Client: The target is a PIN domain-containing protein from Methanobrevibacter.

Target sequence: MNRLKNETQVIYDANVIIYSLFPEKYNIPVFTASAKKLNNFLFNQDSTIIVPHFIISEIERKGYYNVIDDYFKDLRPSSRFQLMIKLRHNFGDLRKHENFSQEYYEPSDELLDSIENAFIDFNNLDNIDEYYMRKHTDVLNPSIEDKKLILFSKDKKCPIISNDLDLTFFREELINLNLVHEIIDFKSINFNA

Starting binder: MSERERRLRNYYRVFLYLLSRAGQSADDYSPDELADVFAHFVMMVDDDNGDDEVDELLDEIDS

Folding the sequences together gives this model.
């Protein structure tokens, strides 16, 4: 929490938003409690959660479904559907909060080329095999939405909170290239202060 | 009516039933929202081959 003290604006990755939306009956252990505590911390210090429009689109189009499939695949389709309806309702409530903000963002072609080239170059990092092992992949190919989210942090000069390895693994390199303001790994935030 | 049309009609009937069980109705949604939420329901059923559960819920509706 100390890393976020006095931050006026913070960017959430889509999944961090979704974790906070789950009801107690179907919470995702640790992640739901941590995401709700983080929301409460930011709102109590009058900080803003800010997201670009394509994060809203990602949540509504597939985000709910993907997170439910990851953690609640054992539930019958009817139960998973009712859970999705509850998440949609809870996101509607979050979006009405005075400290939740969204805006349109489109980076320049120059910035998109720069971040694309950065990820091509990251294939040559000394520690890239650690990324491949942790992702269970042999390909480094973050989505266009991830790249735009990184650049949104640069534009807004505020940190992204994410548990996506495509962002968190390359934090130092992205900062050194001046492509992001800051990335904070959601799993590293200590809520027991 | 084709088999595909009957299946979609049955999915929609179950979808509306589940909305009602959650305390909602189709009237709570704009047409675009309703279409989107219904599409997600269909995806969830198709992903798990959930036709048996749909048949079970149709029996509840028709009882």
């Amino acid at each position: 929490m100390n890393r976020l003290k006095n931050e006026t604006q913070v960017i959430y990755d889509a999944n961090v938003i979704i974790y906070s939306l789950f009801p107690e009956k179907y919470n995702i252990p640790v992640f739901t409690a941590s995401a709700k505590k983080l929301n409460n911390f930011l709102f109590n210090q009058d900080s803003t959660i800010i997201v670009p429009h394509f994060i809203i689109s990602e949540i509504e189009r597939k985000g709910y479904y993907n997170v439910i499939d990851d953690y609640f695949k054992d539930l019958r389709p009817s139960s998973r559907f009712q859970l999705m309806i509850k998440l949609r309702h809870n996101f509607g409530d979050l979006r009405k909060h005075e400290n939740f903000s969204q805006e349109y963002y489109e980076p320049s072609d120059e910035l998109l080329d720069s971040i694309e080239n950065a990820f091509i170059d990251f294939n040559n990092l000394d520690n890239i095999d650690e990324y491949y092992m942790r992702k269970h992949t042999d390909v480094l190919n973050p989505s266009i939405e991830d790249k735009k989210l990184i650049l949104f942090s640069k534009d807004k000069k505020c940190p992204i909170i994410s548990n996506d390895l495509d962002l968190t693994f390359f934090r130092e390199e992205l900062i050194n290239l001046n492509l992001v303001h800051e990335i904070i790994d959601f799993k590293s935030i200590n809520f027991n202060a | 009516m084709s088999e595909r049309e009957r299946r979609l009609r049955n999915y929609y009937r179950v979808f509306l039933y589940l909305l009602s069980r959650a305390g909602q109705s189709a009237d709570d949604y704009s047409p675009d929202e309703l279409a989107d939420v219904f599409a997600h329901f269909v995806m969830m059923v198709d992903d798990d081959n959930g036709d048996d559960e749909v048949d079970e819920l149709l029996d509840e509706i028709d009882s």

Consultant: All structures and binding outcomes here are computational predictions, not measurements.

Client: The first step puts glutamine in place of the binder's Asp48, which rests against target Pro77 and forms a salt bridge with target Arg80. What happens?

Consultant: Predicted affinity is about the same, so the starting design remains the baseline. Glutamine keeps the Pro77 contact and trades the salt bridge for a hydrogen bond to the backbone of target Lys73, perhaps an even exchange.

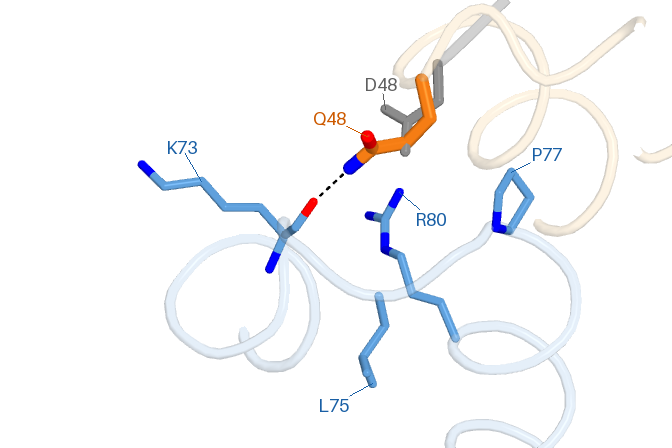
Glutamine (orange) in place of binder Asp48 (gray), with target Lys73, Pro77 and Arg80 in blue. Here and below, any dashes link polar atoms that lie close in one sampled model; the text counts only contacts that most of the models share.

Client: What about phenylalanine in place of Leu57, which sits on the binder's third helix and just grazes target Ser78?

Consultant: It underperforms in silico. The ring lies against Ser78, and binder Asp47 is no longer near the like charge of target Asp69. Both sound helpful, so the contacts don't explain the result.

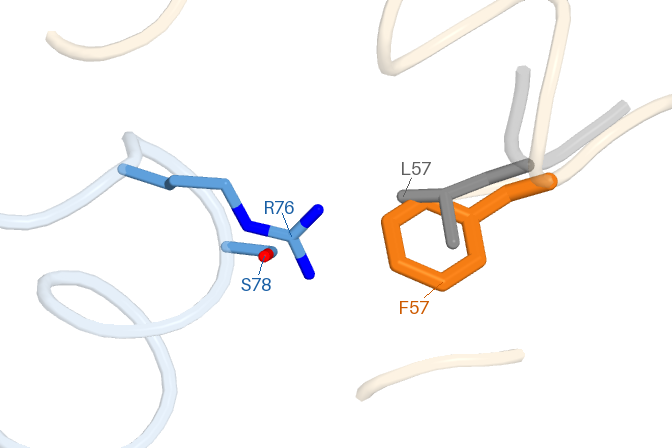
Phenylalanine in place of Leu57, with target Arg76 and Ser78.

Client: On the binder's second helix, Phe41 leans on target Phe81. How does tyrosine in place of Phe41 fare?

Consultant: This substitution is expected to enhance affinity, and it joins the baseline. Tyrosine preserves the aromatic contact with Phe81, while binder Met44 now reaches target Pro77. The added hydroxyl shows no hydrogen bond to the target, so the benefit may come from a subtle shift in packing.

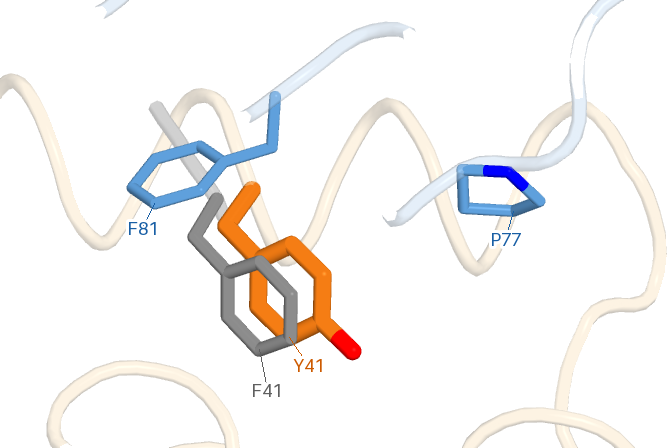
Tyrosine in place of Phe41, with target Pro77 and Phe81.

Client: Glu53, on the binder's third helix, lies against target Arg76 and Ser78, forming a salt bridge with the arginine and hydrogen bonds with the serine's backbone and side chain. What does threonine in place of Glu53 do?

Consultant: It underperforms by a wide margin in silico, and no reliable bound arrangement emerges. Short, neutral threonine probably cannot reproduce the carboxylate's network of bonds.

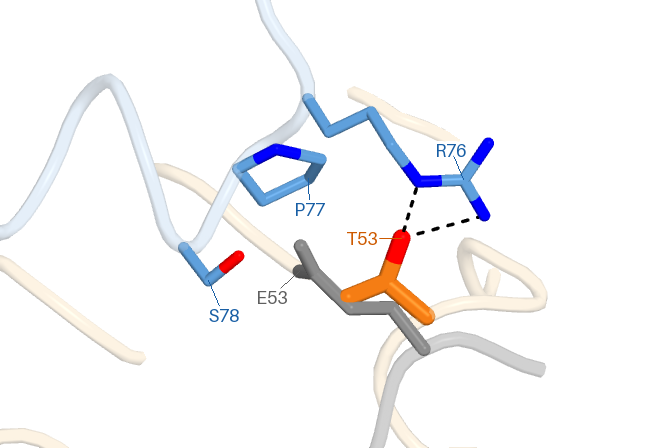
Threonine in place of Glu53, with target Arg76, Pro77 and Ser78.

Client: And lysine in place of Glu53, that same partner of target Arg76 and Ser78?

Consultant: Lysine is expected to reduce affinity sharply, and the binder's placement is again uncertain. It has length, but it cannot accept hydrogen bonds, and its positive charge would probably repel Arg76.

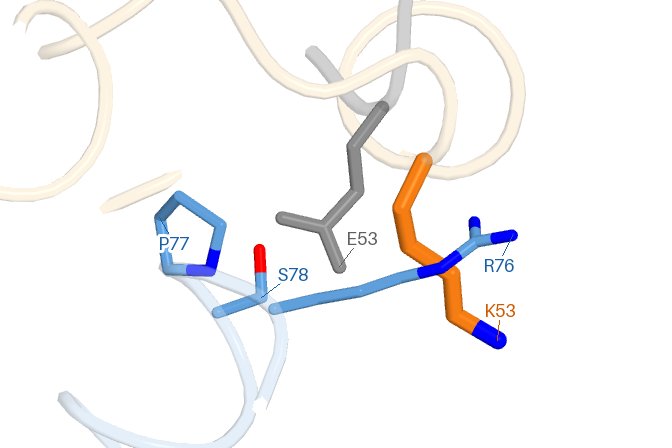
Lysine in place of Glu53, with target Arg76, Pro77 and Ser78.

Client: Next come histidine in place of Leu18 and aspartate in place of Glu56. Leu18, on the binder's first helix, touches target Ser78 and Phe81, and its backbone hydrogen-bonds to target Gln82. Glu56, on the third, forms a salt bridge with target Arg76.

Consultant: The pair underperforms severely in silico, leaving no dependable complex to inspect. Histidine may be too polar beside Phe81, or aspartate too short for Arg76, but their effects can't be separated.

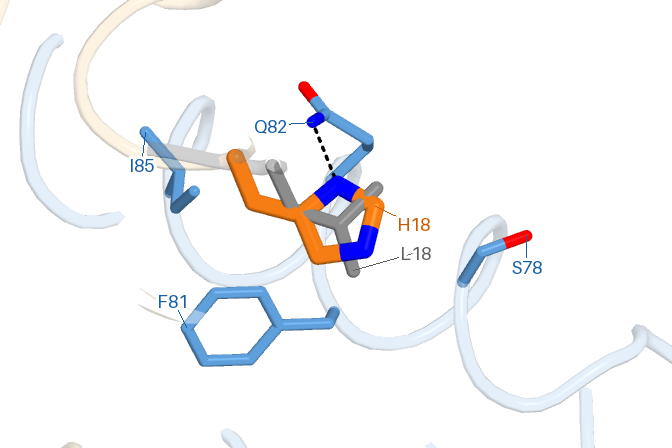
Histidine in place of Leu18, with target Ser78, Phe81 and Gln82.

Client: What about glutamate in place of the binder's Asp48, which still touches target Pro77 and pairs with target Arg80?

Consultant: Reduced affinity is expected. Glutamate keeps both interactions and also lies along Arg80, but binder Met44 loses touch with Pro77. Since the similarly sized glutamine is tolerated, length alone is no explanation; pairing a longer acid with Arg80 might disturb nearby packing.

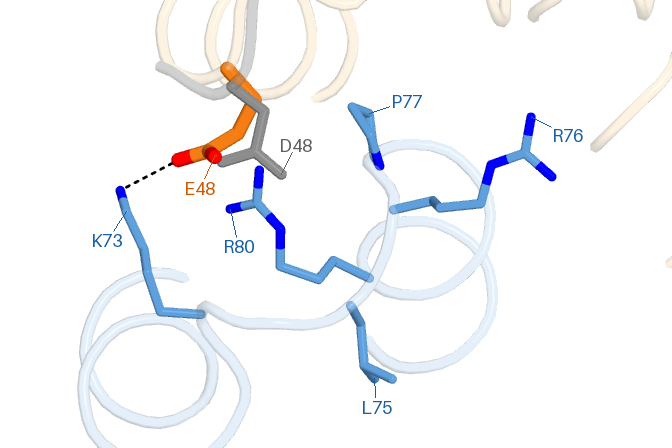
Glutamate in place of Asp48, with target Pro77 and Arg80.

Client: This step combines glutamine in place of Ala22 with tryptophan in place of Met44. The binder's first-helix Ala22 hardly reaches target Gln82 and Ile85, while its second-helix Met44 sits among target Tyr65, Pro77, Arg80, Phe81 and Met84.

Consultant: Together they outperform the baseline in silico, and both are carried forward. Gln22 settles against Gln82 and Ile85. Trp44 keeps methionine's partners, adds target Ile68 and hydrogen-bonds to target Asp69, as suits a broad ring with an NH group. Binder His40 and Met43 give up contacts, but fuller packing plausibly outweighs that. Neither substitution can take sole credit.

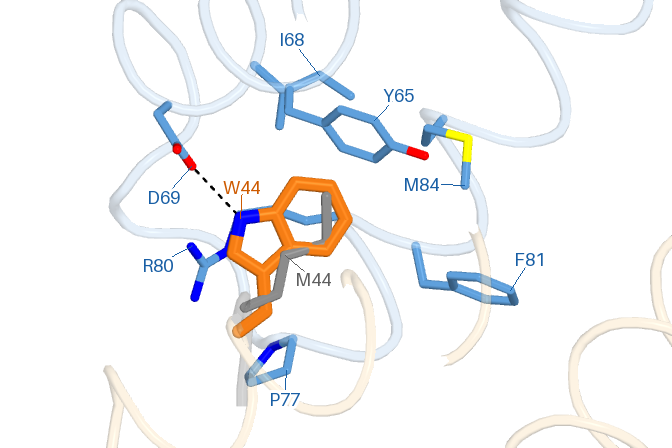
Tryptophan in place of Met44, with target Tyr65, Ile68, Asp69 and Phe81.

Client: Now take leucine in place of Glu53 with isoleucine in place of Leu57. In this baseline, binder Glu53 contacts target Arg76 and hydrogen-bonds to target Ser78, which binder Leu57 only brushes.

Consultant: The expectation is greatly reduced affinity. Leu53 still touches Arg76 and Ser78 but loses the hydrogen bonds, and Ile57 makes no lasting contact. A new hydrogen bond from binder Tyr41 to Ser78 apparently fails to compensate. Given the threonine and lysine results, losing glutamate is the likelier cause.

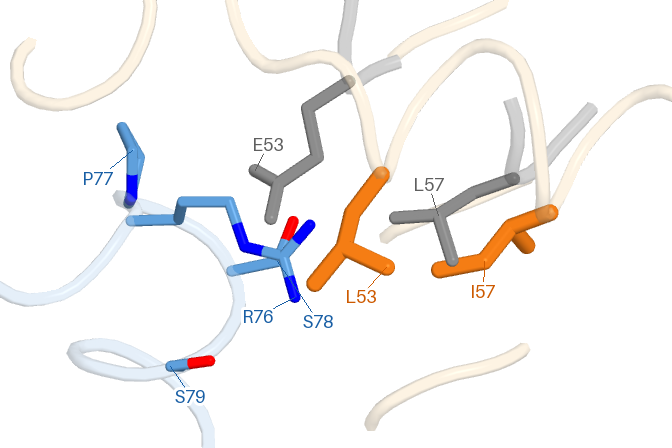
Leucine in place of Glu53 and isoleucine in place of Leu57, with target Arg76 and Ser78.

Client: The binder's first-helix Phe15 meets target Phe81. What follows from alanine in place of Phe15?

Consultant: It performs about equally in silico, and the baseline keeps phenylalanine. Alanine still touches Phe81, and binder Val37 gains contact with target Met84, so a large ring seems dispensable here.

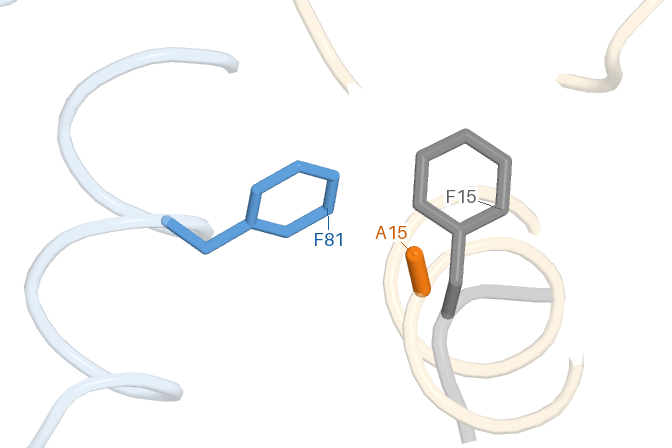
Alanine in place of Phe15, with target Phe81.

Client: How about phenylalanine in place of Leu18, with leucine in place of Arg21 on the same binder helix? Leu18 nestles against target Ser78, Phe81 and Gln82, while Arg21 only skims Gln82.

Consultant: In silico, this design underperforms heavily. Phe18 keeps the same neighbours, Leu21 has no stable partner, and binder Gln22 loses its packing against Gln82. The ring may be too bulky for this spot, though either substitution could be responsible.

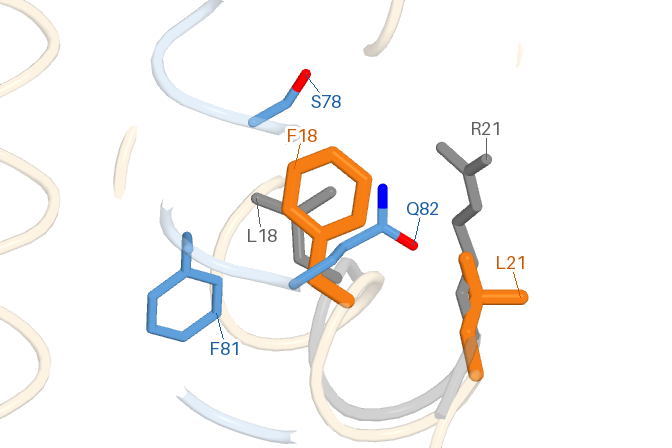
Phenylalanine in place of Leu18 and leucine in place of Arg21, with target Ser78, Phe81 and Gln82.

Client: Another step puts glutamine in place of Arg21 and isoleucine in place of Val37. Binder Arg21 has that faint contact with target Gln82, and the binder's second-helix Val37 touches target Phe81.

Consultant: These are expected to enhance affinity, and both enter the baseline. Gln21 hydrogen-bonds to Gln82, and Ile37 rests on target Met84, which binder Trp44 stops touching. The gain could reflect the polar bond, the rearranged hydrophobic packing, or both.

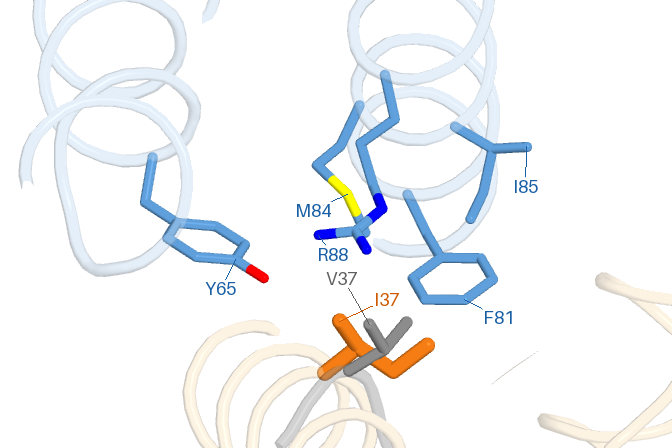
Isoleucine in place of Val37, with target Phe81 and Met84.

Client: What of glutamate in place of Asp46, a second-helix binder residue with no persistent target contact?

Consultant: Expected affinity is essentially unchanged, so the baseline stands. Binder Trp44 regains target Met84, but glutamate finds no steady partner either, which probably explains why the choice of acid matters little.

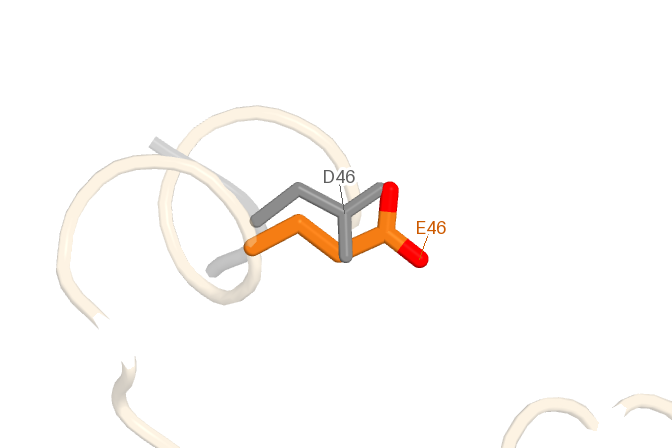
Glutamate in place of Asp46, with no target residue near enough to show.

Client: Consider tyrosine in place of Leu18 and methionine in place of Leu19. Binder Leu18 contacts target Ser78, Phe81 and Gln82, with a backbone hydrogen bond to Gln82, and binder Leu19 spans target Phe81 and Ile85.

Consultant: This pair is expected to reduce affinity substantially. Tyr18 keeps its neighbours but loses the backbone bond, and Met19 misses Ile85. The binder's Gln21 hydrogen bond and Gln22 packing at Gln82 vanish, as does its Glu33 salt bridge to target Arg88. A ring at position 18 may displace the helix, although it is never tested alone.

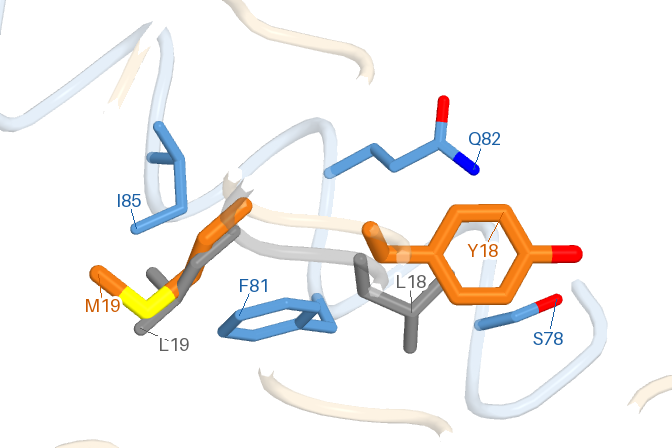
Tyrosine in place of Leu18 and methionine in place of Leu19, with target Phe81, Gln82 and Ile85.

Client: And alanine in place of Gln22 with isoleucine in place of Trp44? Binder Gln22 hydrogen-bonds to target Gln82 and touches target Ile85. Binder Trp44 covers target Tyr65, Ile68, Pro77, Arg80 and Phe81, and bonds to target Asp69.

Consultant: That combination greatly underperforms in silico. Ala22 scarcely reaches its neighbours, and Ile44 loses Ile68 and Asp69. Binder Tyr41 and Val45 also come away from Pro77. The smaller side chains cannot supply the hydrogen bonds and probably leave the interface underfilled, though each one's share is unknown.

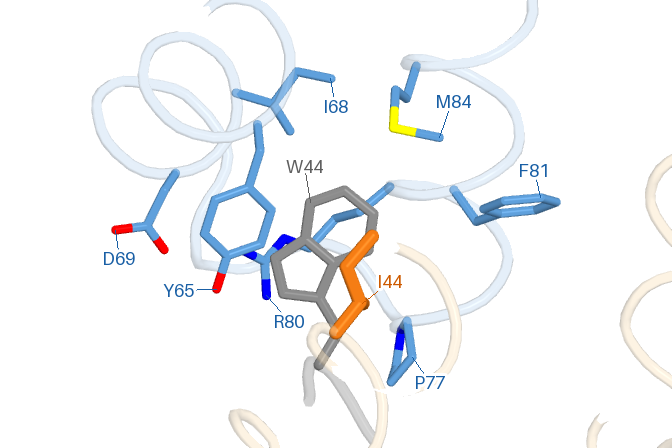
Isoleucine in place of Trp44, with target Tyr65, Ile68, Asp69 and Phe81.

Client: On the binder's second helix, Glu33 forms a salt bridge with target Arg88, and Val45 touches target Pro77. What happens with arginine in place of Glu33 and alanine in place of Val45?

Consultant: They are expected to reduce affinity. Arg33 brings a positive charge close to Arg88, and Ala45 almost loses Pro77. Repulsion and thinner packing may both contribute.

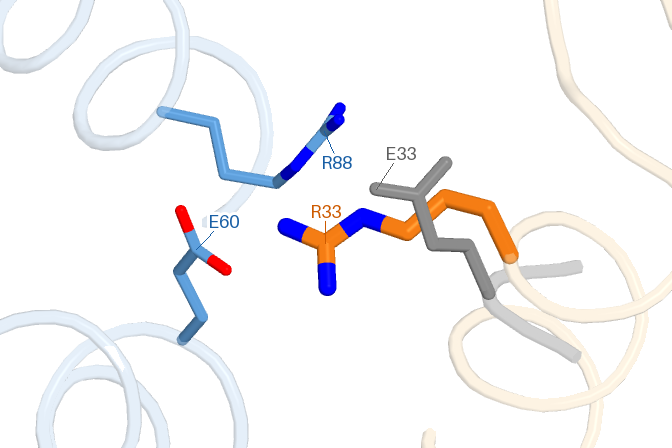
Arginine in place of Glu33, with target Glu60 and Arg88.

Client: What about valine in place of Tyr41 and arginine in place of Trp44? Both binder rings contact target Pro77 and Phe81, and Trp44 also engages target Tyr65, Ile68, Asp69 and Arg80.

Consultant: The design underperforms drastically in silico, with no trustworthy placement on the target. Removing both rings likely strips away central packing, and arginine may be repelled by Arg80.

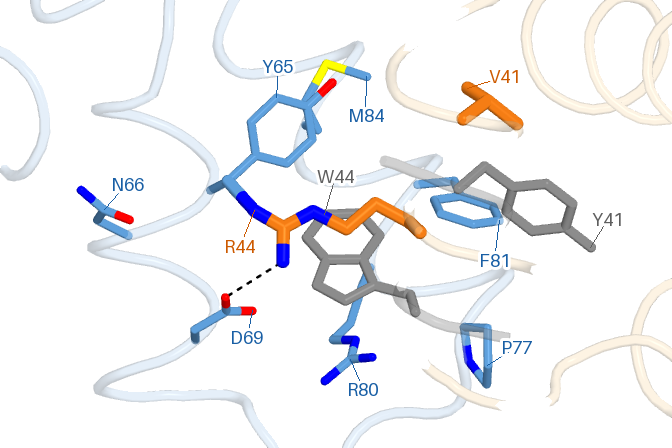
Arginine in place of Trp44 and valine in place of Tyr41, with target Tyr65, Pro77, Arg80 and Phe81.

Client: Which design comes out best overall?

Consultant: The baseline from step twelve, which far outperforms the start in silico and has a confidently predicted interface. It carries glutamine in place of both Arg21 and Ala22, isoleucine in place of Val37, tyrosine in place of Phe41 and tryptophan in place of Met44.

Final binder: MSERERRLRNYYRVFLYLLSQQGQSADDYSPDELADIFAHYVMWVDDDNGDDEVDELLDEIDS

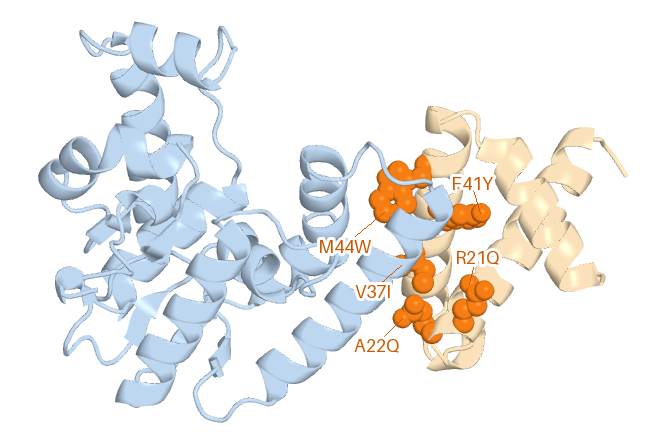
The final complex, with the target pale blue, the binder pale orange and side chains that differ from the start as orange spheres.

Client: So what does this target want from a binder?

Consultant: The predictions favor a hydrophobic centre around target Pro77, Phe81, Met84 and Ile85, met by the binder's aliphatic Leu18, Leu19, Ile37 and Val45 and aromatic Tyr41 and Trp44. That tryptophan also reaches target Tyr65, Ile68 and Asp69.

Around this centre, they favor matched polar partners. The best supported is binder Glu53, facing target Arg76 and Ser78. Binder Glu56 and Glu33 pair with target Arg76 and Arg88 respectively, and binder Gln21 and Gln22 hydrogen-bond to target Gln82, though support for these comes from paired substitutions. The binder tolerates alanine at 15, glutamate at 46 and glutamine at 48.

The predictions argue against replacing the binder's Glu53, or putting glutamate at 48 or phenylalanine at 57. With less certainty about individual blame, they also disfavor rings at 18, a positive charge at 33, and giving up the aromatic side chains at 41 and 44.